# Side-chain swaps in a nanobody against a phage protein

Target, a phage protein: MKIKIEKEMNLPELIQWAWDNPKLSGNKRFYSNDVERNCCVTFDVDSILCNVTGYVSINDKFTVQEEI

Starting nanobody binder, numbered sequentially rather than by an antibody scheme: QVQLQESGGGLVQAGGSLRLSCAASGTIFIINIMGWYRQAPGKEREFVATINSERSAKYADSVKGRFTISRDNAKNTVYLQMNSLKPEDTAVYYCAVLAIVRDPGGTLGNYWGQGTQVTVSS

Predicted starting complex, target first:
């Protein structure tokens, strides 16, 4: 049985998670949990460089889903 | 905010070796990822290698076994050791980083160097 859980991550944790999970992070938009900031980050599938919409900072939090 | 300076490019015969260096400077809080990309005339820029802060590395298939990326976190410097060079490796090589800068908000960004020419003669 697969269970999906949500994890909250700061920006360095999200970058490390994307490095470790290229299939899950590629082609996805990761929005700040602060909806009023309207900012997001996306990651390249193979190389872990990113594109940023708006200003993404160390104070932003992100929610990702993991299966256990 | 972040400046990258590549060095170590040049002209080399096929089968030879070169070592590229790239030093990052500026208002840096964290450099999460450092890497190398290359662009040959008339082609799109392509991924070569990246390395994270824990020194785990990823490589393009075309360079695996011939190129080695490393980084010195104390010097904010990334290296690319290029062995068994081929004419198709001829390109401008760009250093790139994914970094969080030391501004009031700690902003994430990509930063690129100006490039260094590598020419491999047959």
């Amino acid at each position: 049985m697969k269970i999906k859980i949500e994890k909250e991550m700061n920006l360095p944790e999200l970058i490390q998670w994307a490095w470790d999970n290229p299939k899950l992070s590629g082609n996805k938009r990761f929005y700040s949990n602060d909806v009023e900031r309207n900012c997001c980050v996306t990651f390249d599938v193979d190389s872990i460089l990113c594109n940023v919409t708006g200003y993404v900072s160390i104070n932003d939090k992100f929610t990702v889903q993991e299966e256990i | 905010q972040v400046q990258l300076q590549e060095s170590g490019g040049g002209l080399v015969q096929a089968g030879g070796s070169l070592r590229l260096s790239c030093a990052a400077s500026g208002t840096i809080f964290i450099i999460n990822i450092m890497g190398w990309y290359r662009q040959a005339p008339g082609k799109e820029r392509e991924f070569v290698a990246t390395i994270n802060s824990e020194r785990s590395a990823k490589y393009a298939d075309s360079v695996k076994g011939r190129f080695t990326i490393s980084r010195d976190n104390a010097k904010n410097t990334v290296y690319l050791q290029m062995n068994s060079l081929k004419p198709e490796d001829t390109a401008v090589y760009y250093c790139a980083v994914l970094a969080i800068v030391r501004d009031p908000g700690g902003t994430l960004g990509n930063y690129w160097g100006q490039g260094t020419q590598v020419t491999v003669s047959s």

All structures and outcomes here were computed, not measured.

## Trial 1: K58I, I100L, G106D, L108F

Binder K58 touched target W19 and hydrogen-bonded to its backbone. In CDR3, I100 rested on target L11 and P12, and G106 paired with the backbone of target I58. Binder L108 sat among target L11, I15, C50 and V52, with a backbone hydrogen bond to V56.

The variant came out far behind the parent, here the starting design, in the prediction. It had no reliable pose, so no single swap could be blamed.

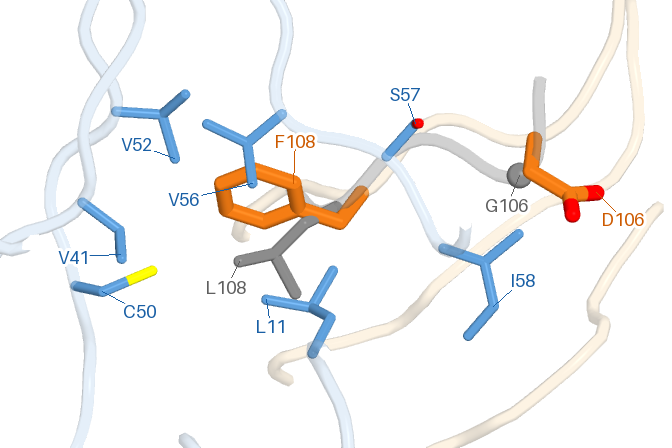
L108F and G106D on the parent's pose near target L11, V52 and I58, with old side chains gray, new ones orange and target residues blue. Only one of the repeated predictions is pictured each time, with dashes for its possible hydrogen bonds; the text counts only contacts that most of the models share.

## Trial 2: T50R, N52L, L98Y, L108V

Binder T50 and N52, in CDR2, both lay against target W19. In CDR3, L98 touched target I15 and C50, sharing that hydrophobic patch with binder L108.

Predicted affinity was much lower, and the binding mode was uncertain. Arginine and tyrosine may have crowded the interface while valine underfilled it.

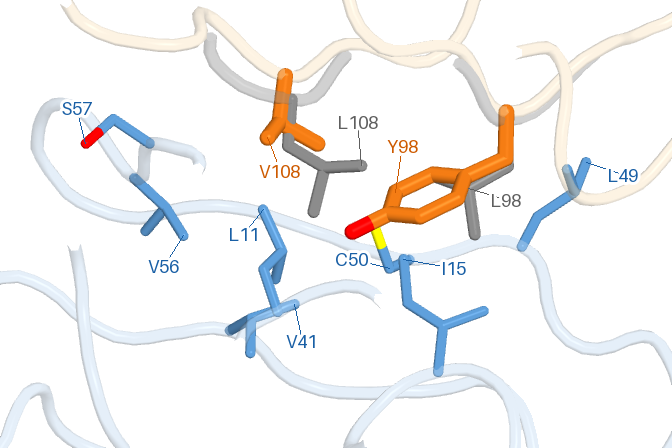
L108V and L98Y overlaid on the parent's pose beside target L11, I15 and C50.

## Trial 3: G105D

Binder G105, in CDR3, used its backbone to hydrogen-bond with target S57 and I58.

This one swap put the design far behind in the prediction, with no dependable pose. Glycine can adopt backbone angles that other residues find costly, and the loop may have needed that freedom.

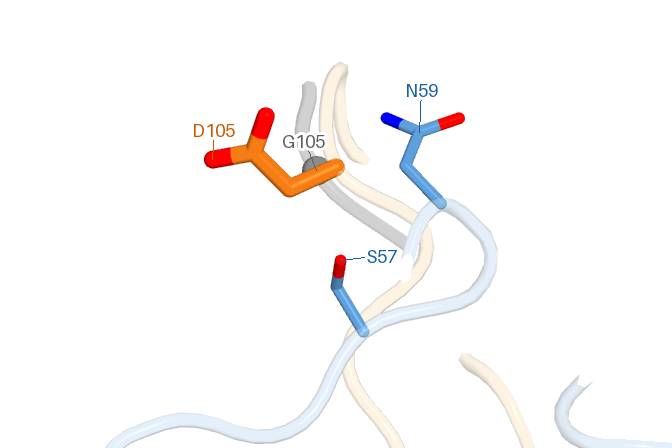
G105D placed on the parent's pose near target S57 and N59.

## Trial 4: I33D

Binder I33, in CDR1, nestled against target W19 and I48.

Predicted affinity fell sharply, and the complex could not be modelled with confidence. Aspartate probably paid heavily for shedding water between two hydrophobic side chains that offered no compensating charge.

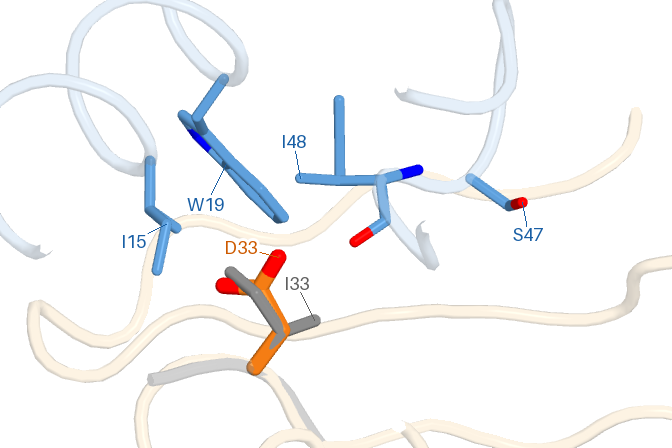
I33D on the parent's pose, with target I15, W19 and I48.

## Trial 5: N110Y

Binder N110, near the end of CDR3, hydrogen-bonded to the backbone of target C50.

The prediction left this variant far behind and gave it no trustworthy placement. A large, rigid ring may have fitted poorly alongside the target's strand.

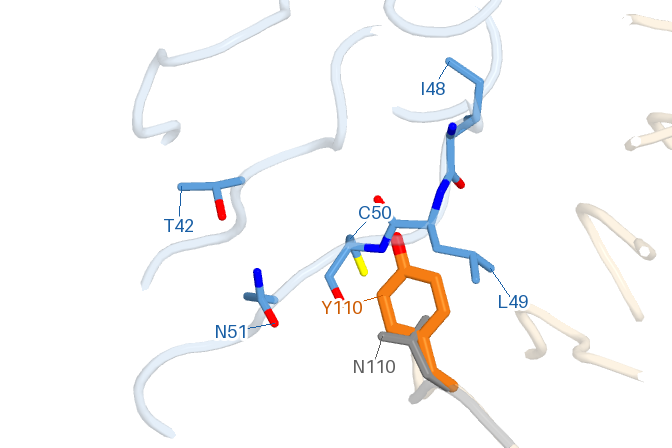
N110Y superimposed on the parent's pose next to target L49, C50 and N51.

## Trial 6: I51F, S56D, L98N, L108F

In CDR2, binder I51 only grazed target W19, while S56 lay against it. Binder L98 and L108 covered the patch around target I15 and C50.

Predicted affinity was far lower, and no clear pose emerged. Asparagine put a polar group where leucine had met a greasy surface, and aspartate may have been repelled by target D20, but neither was tested alone.

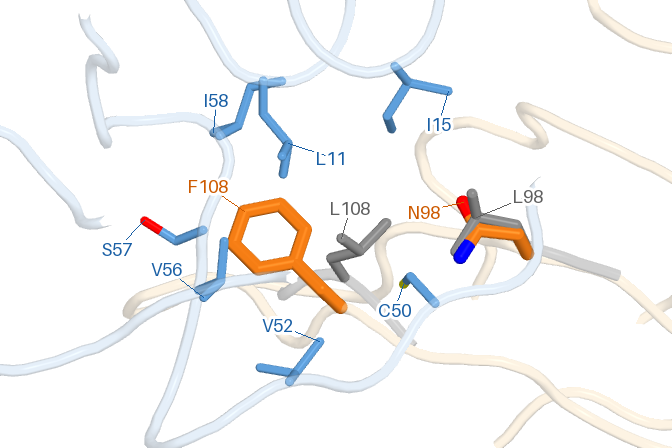
L108F and L98N laid over the parent's pose near target I15, C50 and V52.

## Trial 7: I33V, L98S, G105S, L108M

Binder I33, L98 and L108 all supplied hydrophobic contact, from target W19 across to L11, while binder G105 bonded to target S57 and I58.

The set came out far behind, without a credible predicted pose. Shrinking I33 and L98 plausibly left gaps, though the other swaps could also have contributed.

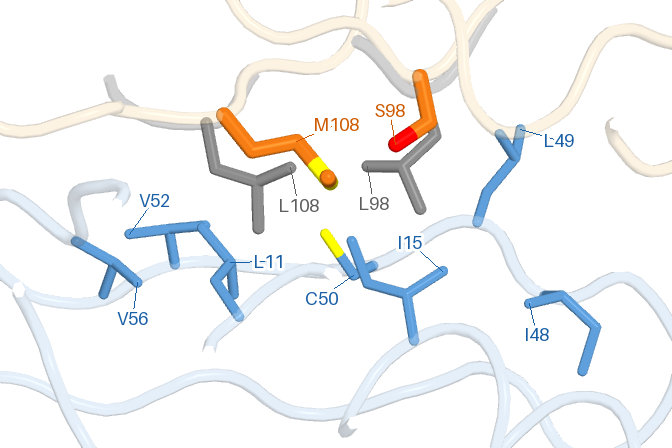
L108M and L98S on the parent's pose, with target L11, I15 and C50.

## Trial 8: G106L, T107S, L108P

Binder G106 and L108 made backbone hydrogen bonds with target I58 and V56, respectively. Between them, binder T107 brushed target Y55, V56 and S57.

Predicted affinity was lower. Binder L106 touched target I58 and now bonded to V56, while S107 made no lasting contact and G105 lost both its bonds. Binder P108 reached only target L11 and V52. Proline has no backbone NH to donate, which may have helped shift the loop's pairing.

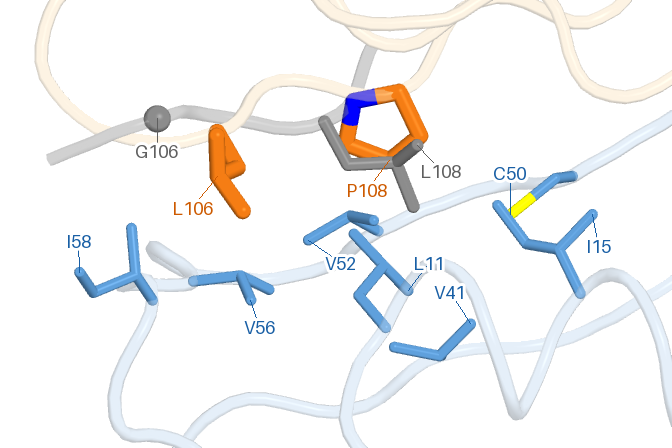
L108P and G106L near target L11, V52, V56 and I58.

## Trial 9: N52Y, S56I, K58R

All three original CDR2 residues touched target W19, and binder K58 also bonded to its backbone.

The variant came out behind in the prediction. Its pose was too uncertain to supply an explanation, although three larger side chains around one tryptophan could have been too crowded.

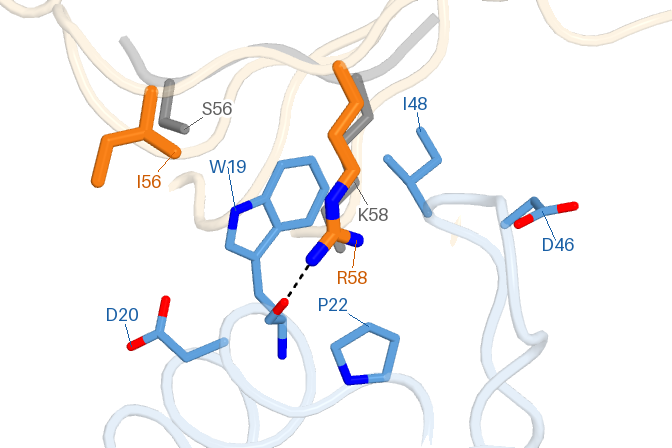
K58R and S56I around target W19, D20 and D46.

## Trial 10: T50A, S56K, A57T

Binder T50 and S56 rested on target W19, which binder A57 only skimmed.

Predicted affinity was higher, and this design became the parent. Binder A50 touched target W19 and I48, and K56 kept its W19 contact while adding a salt bridge to target D20. Binder T57 remained marginal.

Elsewhere, binder Y37 and F47 let go of target S47, and F47 met target I48. Binder K58 gained a bond to the backbone of target D46, and N110 reached target L49. The salt bridge and a closer fit around alanine were both plausible causes, but the trial could not separate them.

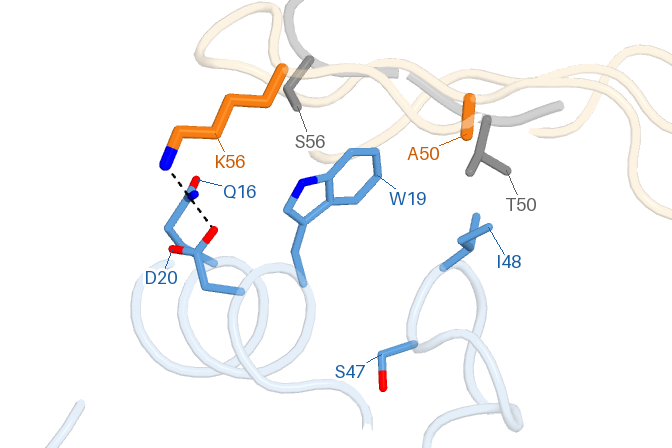
T50A and S56K beside target W19, D20 and I48.

## Trial 11: L108I

Binder L108 contacted target L11, I15, C50 and V52 and paired with the backbone of V56.

Isoleucine came out behind in the prediction. It touched those same four side chains but lost the V56 bond. Binder G105 and G106 also lost bonds to target S57 and I58, respectively, and binder T107 left target Y55. Branching closer to the backbone apparently disturbed the loop, despite equal size and similar hydrophobicity.

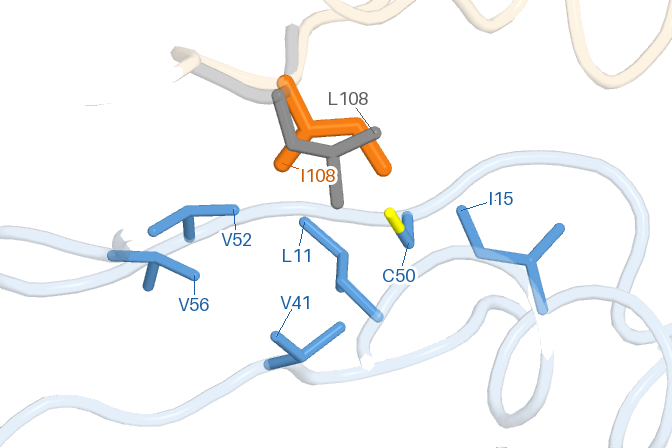
L108I among target L11, I15, C50, V52 and V56.

## Trial 12: N52W

Binder N52 sat against target W19.

With tryptophan there, predicted affinity was much lower. The new ring still touched target W19, but binder K58 lost its contact with target I48 and its bond to D46. The extra bulk probably pushed CDR2 out of place.

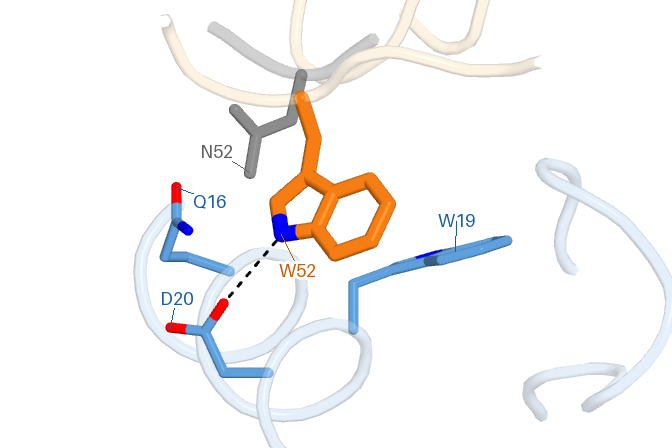
N52W next to target Q16, W19 and D20.

## Trial 13: F29W, T57D, G106D, N110H

Binder F29, in CDR1, leaned on target I58, whose backbone paired with binder G106. Binder T57 hardly met target W19, and N110 touched target L49 and bonded to the C50 backbone.

The combination fell behind in the prediction. Binder W29 and D106 both touched target I58, with the backbone bond intact, and D57 stayed peripheral. Binder H110 kept the C50 bond but traded target L49 for N51. These modest changes did not clearly explain the loss.

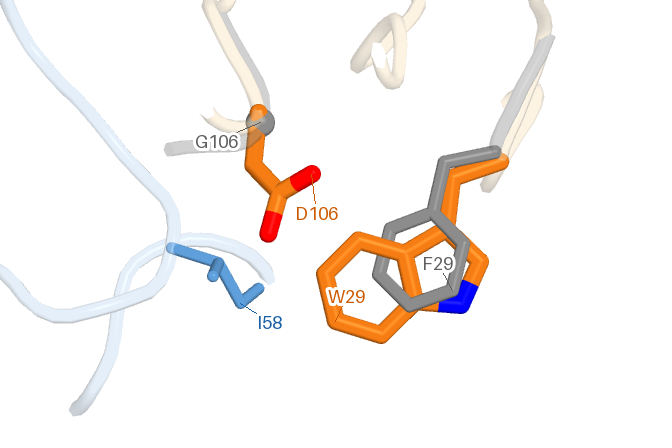
G106D and F29W near target I58.

## Trial 14: T107G

Binder T107 lay against target Y55.

Glycine came out ahead in the prediction and was carried into the new parent. It only brushed target Y55, V56 and S57. Binder G106 gained a backbone hydrogen bond to target Y55 and gave up the one to I58, while G105 lost its bond to target S57. Added flexibility likely let the loop settle more comfortably.

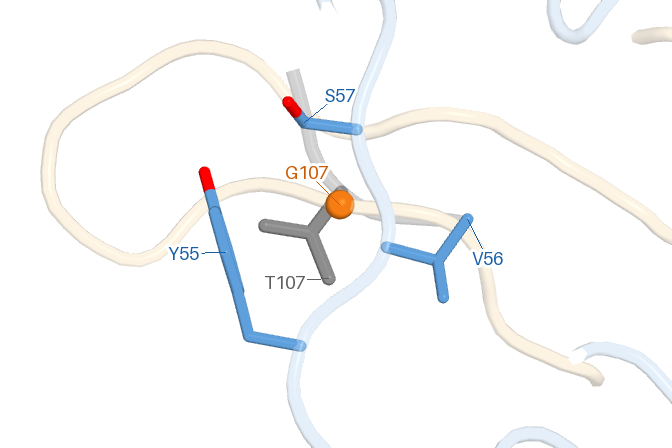
T107G alongside target Y55, V56 and S57.

## Trial 15: R102L

Binder R102, in CDR3, had no persistent contact with the target.

Predicted affinity was about the same, so the parent stayed. Leucine reached target I58, but binder F29 lost that contact and L108 lost target I15. The gain and losses may have cancelled.

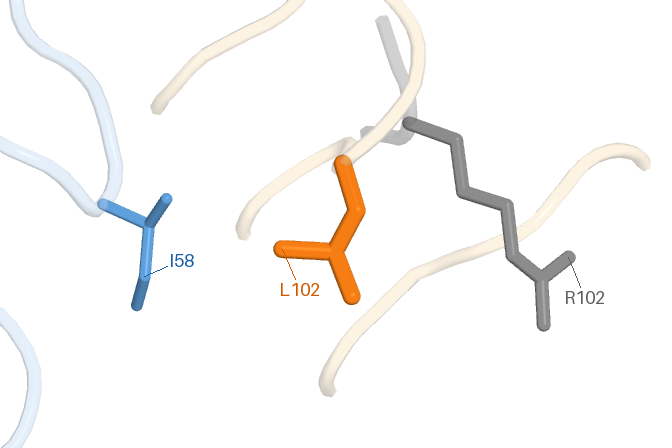
R102L near target I58.

## Trial 16: S53N, R102L, G109K, N110K

Binder S53, in CDR2, grazed target Q16, while R102 and G109 had no stable partners. Binder N110 touched target L49 and bonded to the C50 backbone.

This set came out ahead in the prediction and became the parent. Binder K110 kept target L49 and hydrogen-bonded to N51 instead, while the other three new residues made no consistent contact. Binder K58 lost its bond to target D46, and L108 lost target V41 and C50.

The contacts did not readily explain the gain. Extra positive charge may have suited nearby target D44, though no salt bridge to it appeared. R102L alone had been neutral, and the other swaps were not isolated.

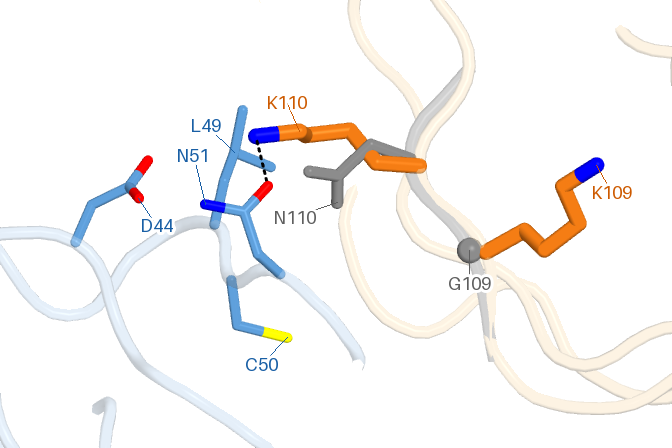
N110K and G109K near target D44, L49, C50 and N51.

## Trial 17: A50K

Binder A50 sat against target W19 and I48.

Predicted affinity dropped steeply. Lysine touched both, and binder L108 regained target V41 and C50, but binder Y37 lost target L49 and K58 lost target I48. A long, charged side chain probably suited this hydrophobic spot poorly, consistent with T50R in trial 2.

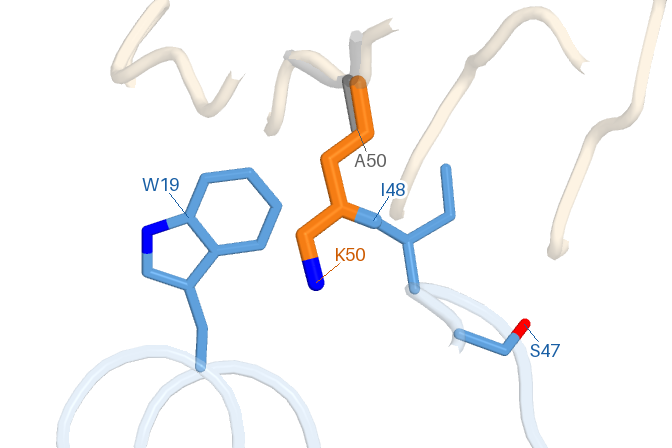
A50K beside target W19, S47 and I48.

## The resulting design

The best design came from trial 16 and carried T50A, S56K, A57T, T107G, S53N, R102L, G109K and N110K. It came out far ahead of the start in the prediction, with a confidently modelled interface.

Final sequence: QVQLQESGGGLVQAGGSLRLSCAASGTIFIINIMGWYRQAPGKEREFVAAINNERKTKYADSVKGRFTISRDNAKNTVYLQMNSLKPEDTAVYYCAVLAIVLDPGGGLKKYWGQGTQVTVSS

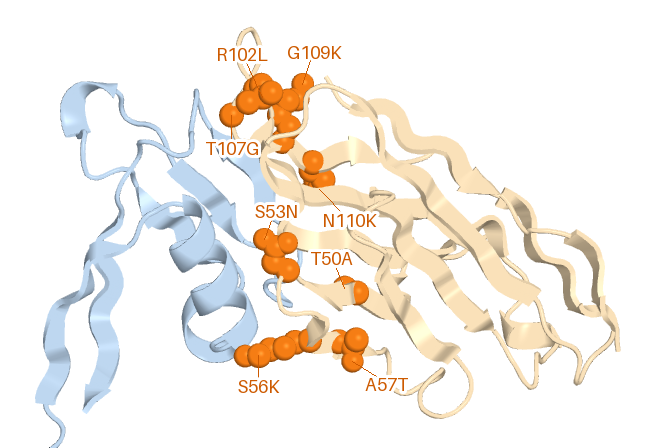
The final complex, with the target pale blue, the binder pale orange and side chains that differ from the start as orange spheres.

## What this target wants from a binder

The predictions favored hydrophobic coverage of target L11, P12, I15, C50 and V52, supplied by binder L98, I100 and L108. Leucine at 108 also preserved the backbone bond to target V56, which even isoleucine lost. Binder F29 covered target I58, while framework Y37 and W112 covered target L49.

Around target W19 and I48, they favored hydrophobic I33, small A50 and compact N52, which ended up hydrogen-bonded to target Q16. Lysines suited the edges, with binder K56 pairing with target D20, K58 bonding to the W19 backbone and K110 bonding to target N51. K56 and K110 arrived in groups, so their individual worth remained uncertain. In CDR3, glycine was preferred at 105 and 107.

The clearest things to avoid, each predicted to weaken binding as a single swap, were charge at binder 33 or 50, large aromatic rings at 52 or 110, aspartate at 105 and isoleucine at 108.